# A nanobody against a DUF4332 protein, residue by residue

A methionine on one of the target's helices sat in the middle of this binding site, within reach of all three binding loops (CDRs) of the starting nanobody. To one side lay a lysine and an arginine, and to the other a loop bearing a proline and a phenylalanine. The target was a DUF4332 domain-containing protein from a Candidatus Lokiarchaeota archaeon.

Target sequence: MEIIKYLGDLLAEKLDIKPAAARGLLKLGIMDRFGPFKVLNQLNFNDYKEVIQHEVKNRLELLEISNIEAIIEWLINSLVENQSIITLGEV

Starting nanobody: QVQLVESGGGSVQAGGSLRLSCAASGVIDDILSMGWFRQAPGKQREFVAAIILAGGRTYYADSVKGRFTITRDNAKNTMYLQMDSLKPEDTAVYYCNADEPDSYSEEDQYWGQGTQVTVSS

The two are predicted to dock like this:
């Protein structure tokens, strides 16, 4: 399972939006930081953490989502608990 | 499914200009980004330019910055690559591509058939 799919599906539930829309938000955050052609399986834990804390947060702010800080903290905790999905490829 | 159709390729002398088009059709509502890659004979395919549809941010390979401009017409679902000051090393087949939320690798993205650009000295 791709970490983006896992976190996106959780985010979709949290925001009450379609899973594809939430996964799209996460990919847009990655594209905002690294450009549209970064190979996703080369991203490490810190890369995902930085994207969530900054680029995804910015995207949520543009969408006027409430409780952004709680959502970001929850995503980071989910990333930490599931970082083995990332480390099967790299750390 | 998304279908991508390139057009606008051709032959031009060095210093000339061409404008490539990439029309997207099908289930296109979720496209996140569109871009151009190129491949010369015997070389690996290389990135040229991209545009992120939400916000319109653009990206360019160093070799084309200042000479190429990527734009998109949202009403026509068409992306353009304006290529100015063309050089012989720009000779390649140019491919349009598109990325969506459920594409997790390059092979999962959508690709056009390619259009030939030939720049003679």
């Amino acid at each position: 399972m791709e970490i983006i799919k896992y976190l996106g599906d959780l985010l979709a539930e949290k925001l009450d939006i379609k899973p594809a829309a939430a996964r799209g938000l996460l990919k847009l955050g990655i594209m905002d930081r690294f450009g549209p052609f970064k190979v996703l399986n080369q991203l490490n834990f810190n890369d995902y953490k930085e994207v969530i804390q900054h680029e995804v947060k910015n995207r949520l702010e543009l969408l006027e989502i409430s409780n952004i800080e709680a959502i970001i903290e929850w995503l980071i905790n989910s990333l930490v608990e599931n970082q083995s999905i990332i480390t099967l490829g790299e750390v | 499914q998304v279908q991508l159709v390139e057009s606008g390729g051709g032959s031009v002398q060095a210093g000339g200009s061409l404008r490539l088009s990439c029309a997207a059709s099908g289930v296109i509502d979720d496209i996140l980004s569109m871009g151009w890659f190129r491949q010369a004979p015997g070389k690996q395919r290389e990135f040229v330019a991209a545009i992120i549809l939400a916000g319109g941010r653009t990206y360019y390979a160093d070799s084309v910055k200042g000479r190429f401009t990527i734009t998109r017409d949202n009403a026509k679902n068409t992306m353009y690559l304006q290529m100015d000051s063309l050089k012989p090393e720009d000779t390649a087949v140019y491919y349009c591509n598109a990325d969506e939320p459920d594409s997790y690798s390059e092979e999962d993205q959508y690709w056009g058939q390619g259009t030939q650009v030939t720049v003679s000295s």

Every structure and outcome here was computed, and none was measured in an assay. A script chose the replacements, and each mutant was built from and compared with the incumbent, the best design so far. Numbering runs sequentially along each chain, not by an antibody scheme.

## The central helix and its neighboring loop

The first mutant combined L32E and I52F. The binder's Leu32, in CDR1, had rested against target Gly24, Lys27, Leu28 and the central Met31, which Ile52 in CDR2 also touched. With both in place, predicted binding was far worse, and the starting design stayed. No reliable pose emerged, but a charge on that greasy surface, a bulky ring beside it, or both could have been responsible.

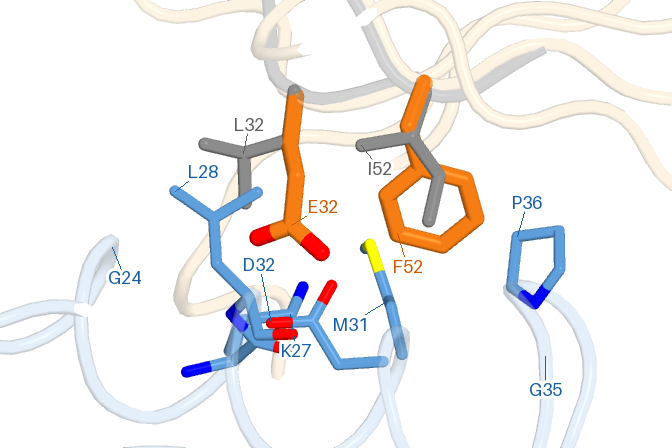
L32E and I52F laid onto the earlier pose near target Gly24, Lys27, Leu28 and Met31, with old side chains gray, new ones orange and target residues blue. Here and below, any dashes link polar atoms that lie close in one sampled model; the description keeps to bonds found in a majority of the models.

I28T changed a CDR1 isoleucine that had no lasting contact with the target. It left predicted binding about the same and was not kept. The threonine made no regular contact either, although the binder's Gln109 now met target Phe37.

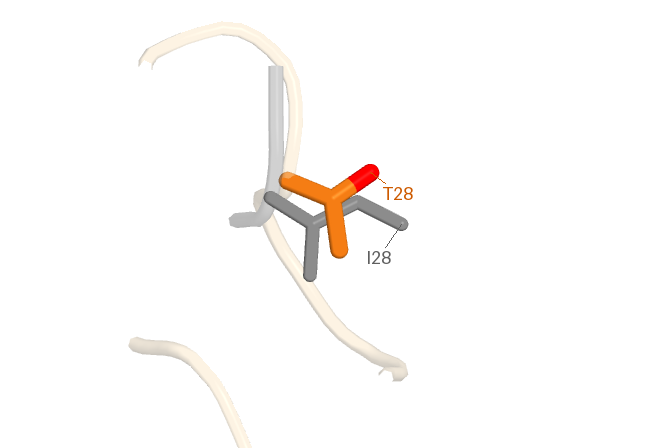
I28T, with no target residue close enough to draw.

Y59M replaced a CDR2 tyrosine that hydrogen-bonded to the backbone of target Met31 and lay against Gly35 and Pro36. In computed binding it was neither a gain nor a loss, so the tyrosine stayed. Methionine gave up the hydrogen bond but still covered both loop residues, suggesting that the bond was dispensable.

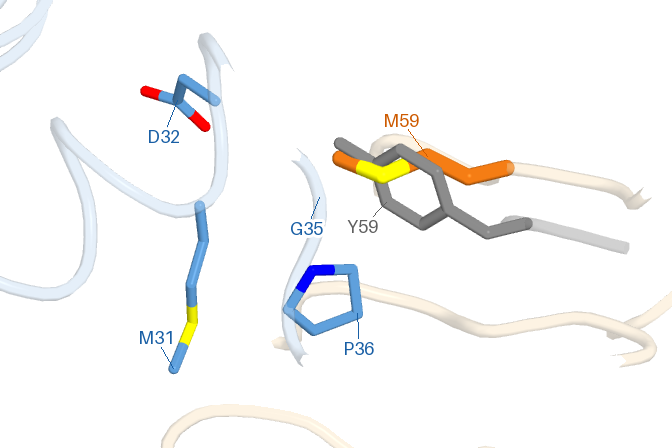
Y59M beside target Met31, Asp32, Gly35 and Pro36.

## Charged and nonpolar contacts along the helix

R57Y and D102T came together. In CDR2, Arg57 had hydrogen-bonded to the backbone of target Asp32, while in CDR3, Asp102 had formed a salt bridge with target Arg23. The pair was predicted to impair binding and was dropped. The mutant could not be placed with confidence, and losing either polar link might explain the result.

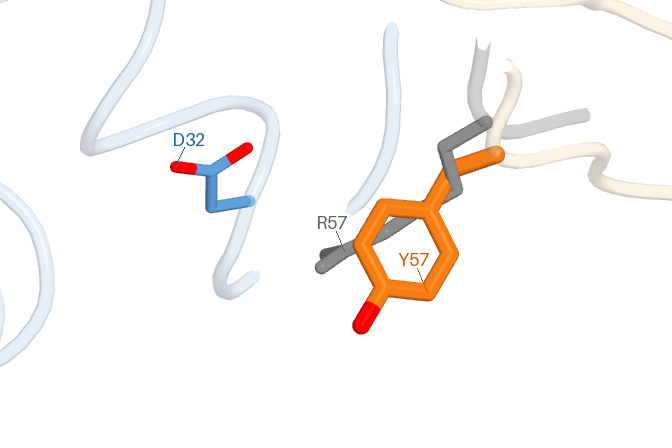
R57Y near target Asp32.

E100Q altered a CDR3 glutamate whose backbone hydrogen-bonded to target Lys27. With glutamine in place, the nanobody was expected to bind about equally well, and the incumbent stood. The bond survived, as backbone bonds often do when a side chain changes.

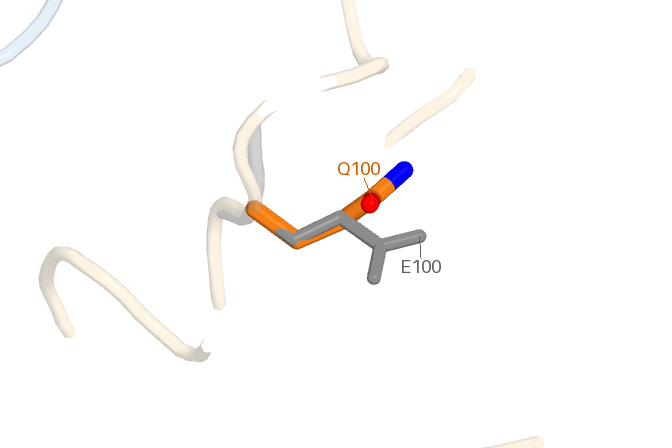
E100Q, with no target residue in drawing range.

The next mutant paired G35L, at a CDR1 glycine that grazed target Phe37, with D102Y, at the aspartate bridging to target Arg23. Together they reduced modelled binding and were discarded. The pose was uncertain. Tyrosine cannot supply the salt bridge, but leucine may also have crowded the space glycine left open.

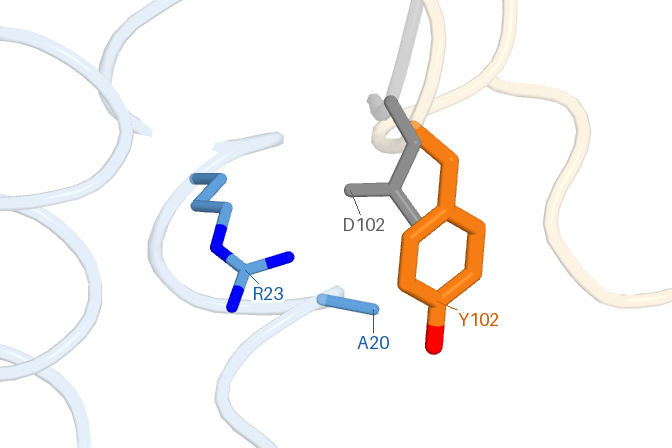
D102Y near target Ala20 and Arg23.

L32F and R57L changed the binder's leucine on the central helix and its arginine bonded to target Asp32. In predicted binding, this was a step backward from the incumbent, which remained. Without a dependable structure, an oversized ring and a missing hydrogen bond were both plausible causes.

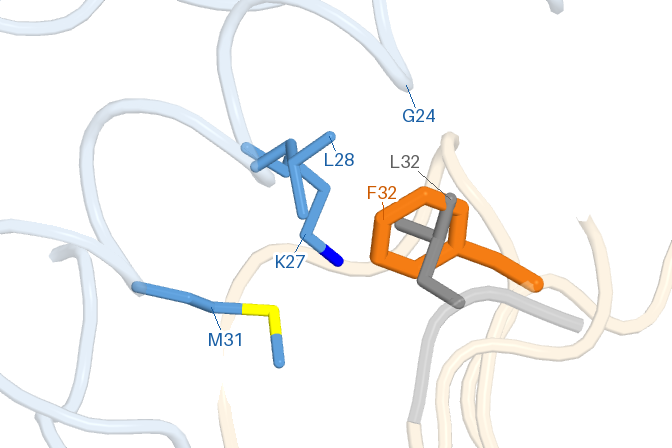
L32F beside target Gly24, Lys27, Leu28 and Met31.

## CDR3 and the surface around target Met31

N97M replaced a CDR3 asparagine that only brushed target Phe37. The calculation indicated weaker binding, so the asparagine was retained. No clear pose resulted, and so faint an original contact does little to explain the loss.

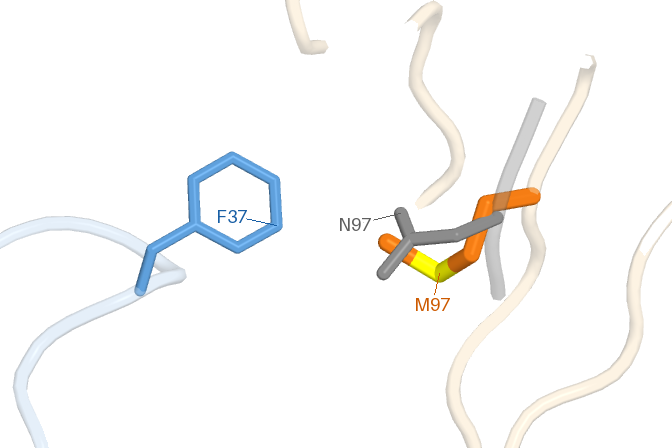
N97M near target Phe37.

Y59L and S103F altered the binder's tyrosine over target Gly35 and Pro36 and a CDR3 serine whose backbone bonded to target Lys27. This mutant was expected to bind less well and was set aside. Its placement was unresolved. Since Y59M had shed the tyrosine's hydrogen bond harmlessly, leucine's branched shape or phenylalanine's bulk seemed a likelier cause.

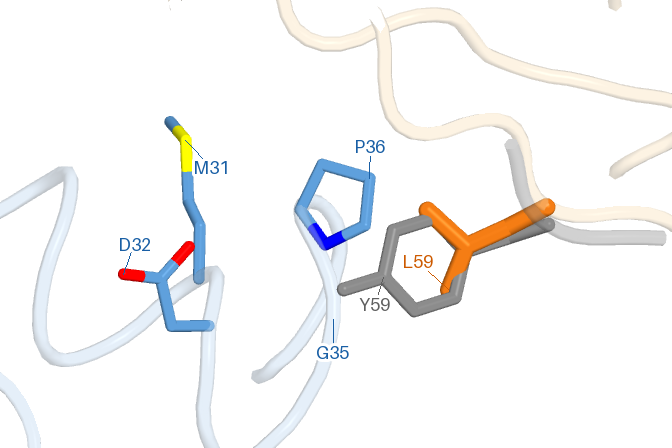
Y59L beside target Met31, Asp32, Gly35 and Pro36.

S33L and P101W enlarged a CDR1 serine touching target Met31 and a CDR3 proline nestled against target Ala20, Arg23 and Gly24. They lowered predicted binding and were not adopted. No trustworthy pose was found, though either larger side chain could have held the nanobody off the helix.

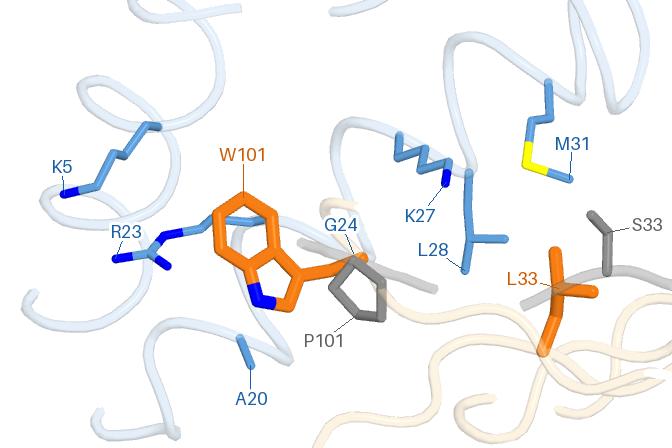
P101W and S33L with target residues including Ala20, Arg23, Gly24 and Met31.

D99K reversed the charge of a CDR3 aspartate that formed a salt bridge with target Lys27 and leaned on Met31. It was a large step backward in computed binding, and the aspartate stayed. The pose was undetermined, but the replacement probably turned an attraction into repulsion between lysines at the heart of the site.

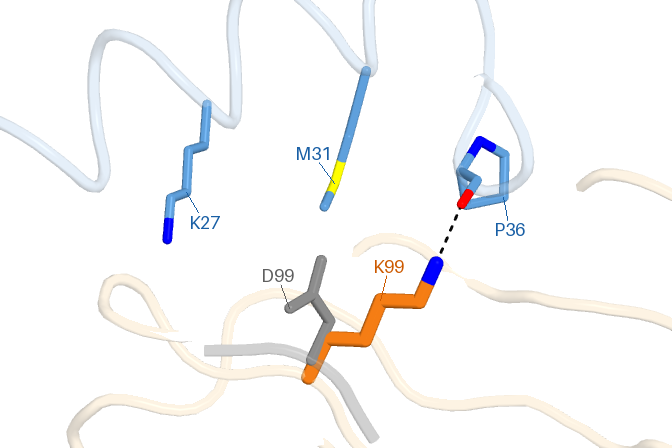
D99K beside target Lys27, Met31 and Pro36.

S33I changed only the binder's serine against target Met31. It was predicted to impair binding and was dropped. The complex had no convincing arrangement, perhaps because a branched side chain needed more room than this spot offered.

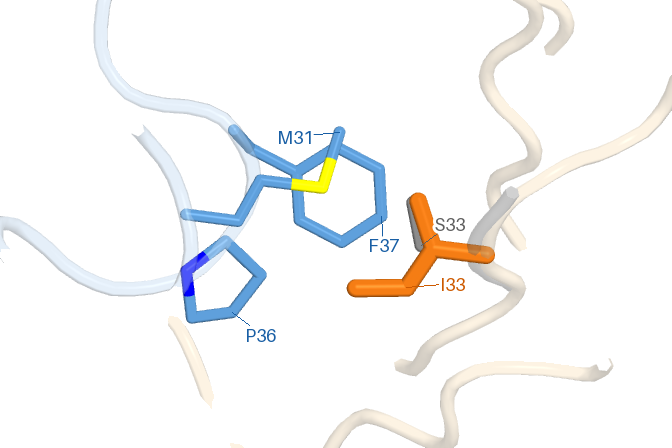
S33I near target Met31, Pro36 and Phe37.

E100T replaced the CDR3 glutamate whose backbone bonded to target Lys27. With threonine in place, the nanobody was predicted to bind better, and this mutant became the incumbent. The same bond persisted, so the contacts did not explain the gain. Glutamine had removed the charge without benefit, which leaves open the possibility that threonine's branching favored a useful loop shape.

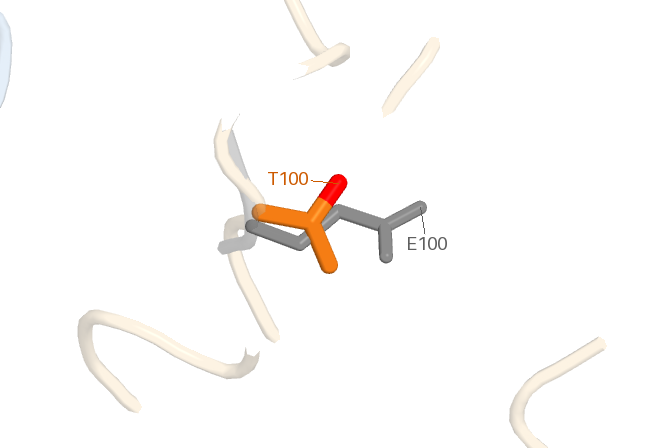
E100T, with no target residue near enough to show.

S33M put a long, flexible side chain in place of the binder's serine on target Met31. It reduced modelled binding and was not kept. The methionine reached target Pro36 and Phe37 as well as Met31, so extra contacts were no guarantee of improvement. As with isoleucine, and possibly leucine, bulk was the likely problem.

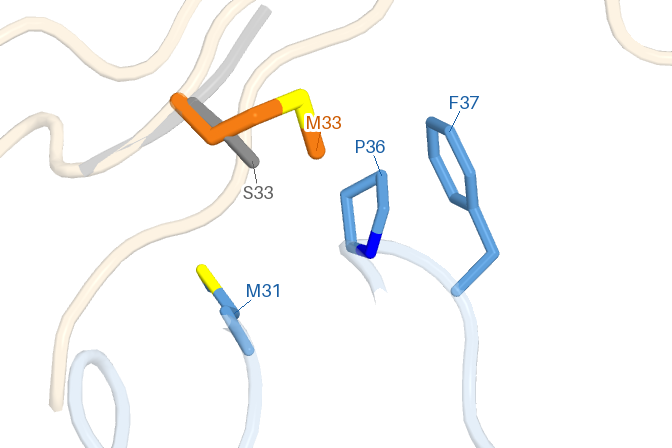
S33M beside target Met31, Pro36 and Phe37.

## The target's N-terminus and the Leu28 patch

Y104N replaced a CDR3 tyrosine that lay across target Glu2, Ile4 and Lys5 and hydrogen-bonded to Arg23. Predicted binding fell below that of the incumbent, which stayed. Asparagine merely skimmed target Met1, and a new hydrogen bond from the binder's Ser103 to target Lys27 apparently could not make up for the ring's broad coverage.

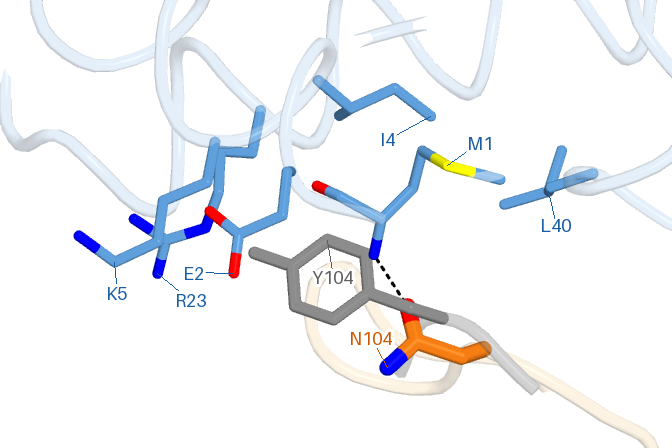
Y104N with target residues including Met1, Glu2, Ile4, Lys5 and Arg23.

A54S added a hydroxyl to a CDR2 alanine that, in the incumbent, made only glancing contact with target Leu28 and Arg59. It was predicted to improve binding and was carried forward with E100T. The serine hydrogen-bonded to target Arg59, probably helping by giving that arginine a partner at little cost in space.

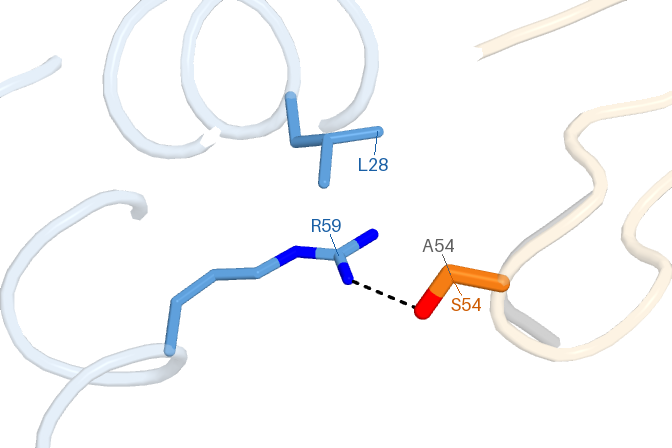
A54S beside target Leu28 and Arg59.

L32Y exchanged the binder's leucine against target Gly24, Lys27, Leu28 and Met31 for tyrosine. The mutant was expected to bind far worse and was discarded. No credible pose emerged. This single replacement suggested that the patch needed leucine's size and nonpolar character, consistent with the paired mutants carrying glutamate or phenylalanine there.

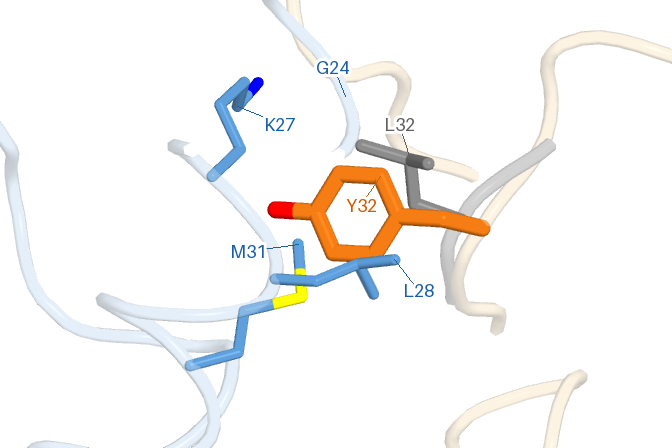
L32Y laid onto the earlier pose, near target Gly24, Lys27, Leu28 and Met31.

## Around the target's Phe37 loop

S33A and Q109L changed the CDR1 serine on target Met31 and a CDR3 glutamine with no persistent target contact. The pair boosted predicted binding, and both joined the incumbent. Alanine kept the Met31 contact, while Leu109 settled against target Phe37, as did the binder's own Phe37, Ala50 and Asn97. Better burial of the target's ring was a plausible reason, although neither replacement was tested alone.

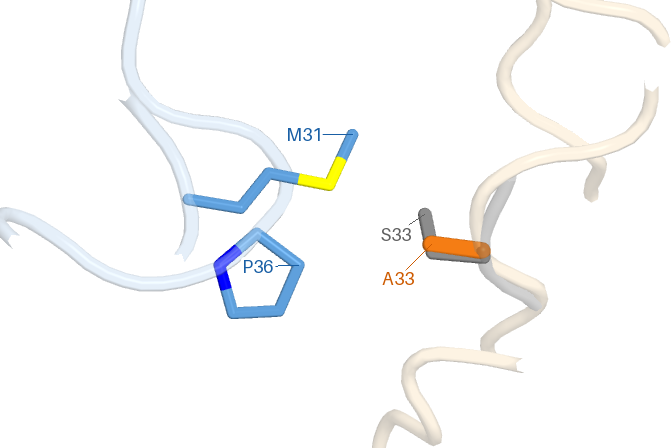
S33A beside target Met31 and Pro36.

I28T and E106G altered a CDR1 isoleucine and a CDR3 glutamate, neither in regular contact with the target. In computed binding they were a step backward, and the incumbent held. Thr28 stayed clear, and Gly106 grazed target Leu40. The binder's Tyr104 shifted from target Ile4 to Lys5 and Arg23, and its Pro101 gained a backbone hydrogen bond to Arg23. Because I28T had been neutral in the starting design, suspicion fell on the glycine, which may have loosened CDR3.

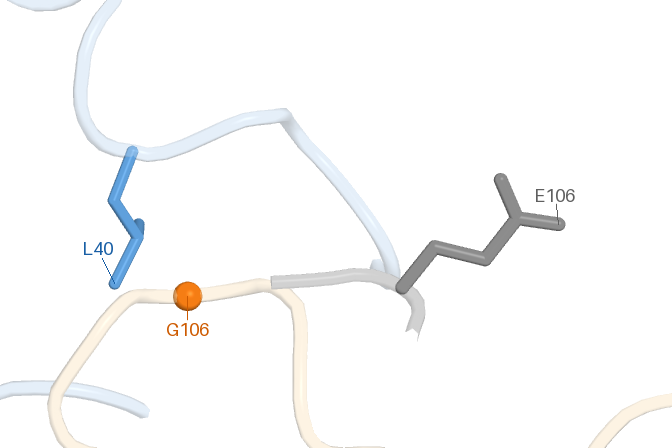
E106G near target Leu40, with the old binder laid onto the new pose.

## The whole interface

The best design carried S33A, A54S, E100T and Q109L. It was predicted to bind far better than the starting nanobody, with a confidently modelled interface.

Final nanobody: QVQLVESGGGSVQAGGSLRLSCAASGVIDDILAMGWFRQAPGKQREFVAAIILSGGRTYYADSVKGRFTITRDNAKNTMYLQMDSLKPEDTAVYYCNADTPDSYSEEDLYWGQGTQVTVSS

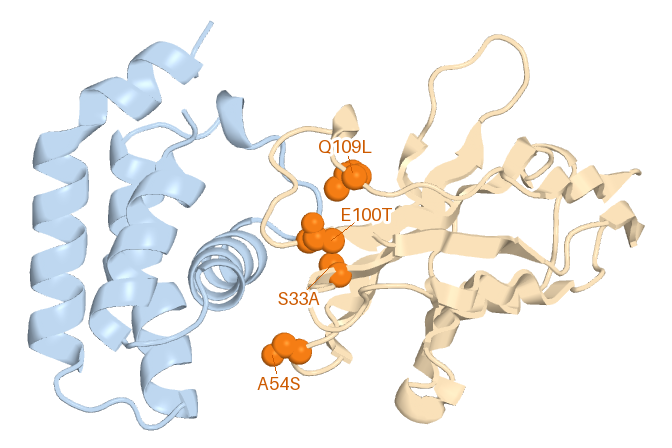
The final complex, with the target pale blue, the binder pale orange and side chains that differ from the start as orange spheres.

The predictions favored a close, nonpolar fit around target Met31, with leucine at binder position 32, a small residue at 33 and Ile52 retained alongside. They also favored an acid at binder position 99, facing target Lys27, and tyrosine at 104, covering the target's N-terminus. The binder's Pro101 and Asp102 looked worth keeping near target Arg23, though, like Ile52, they were changed only in paired mutants.

Around that core, the predictions favored a small hydrogen-bonding residue at binder position 54 for target Arg59, threonine at 100 and, in company with Ala33, leucine at 109 against target Phe37. Binder position 59 accepted tyrosine or methionine. They disfavored bulk at 33, a positive charge at 99, methionine at 97 and tyrosine at 32, and less certainly other rings or a charge at 32 and glycine at 106.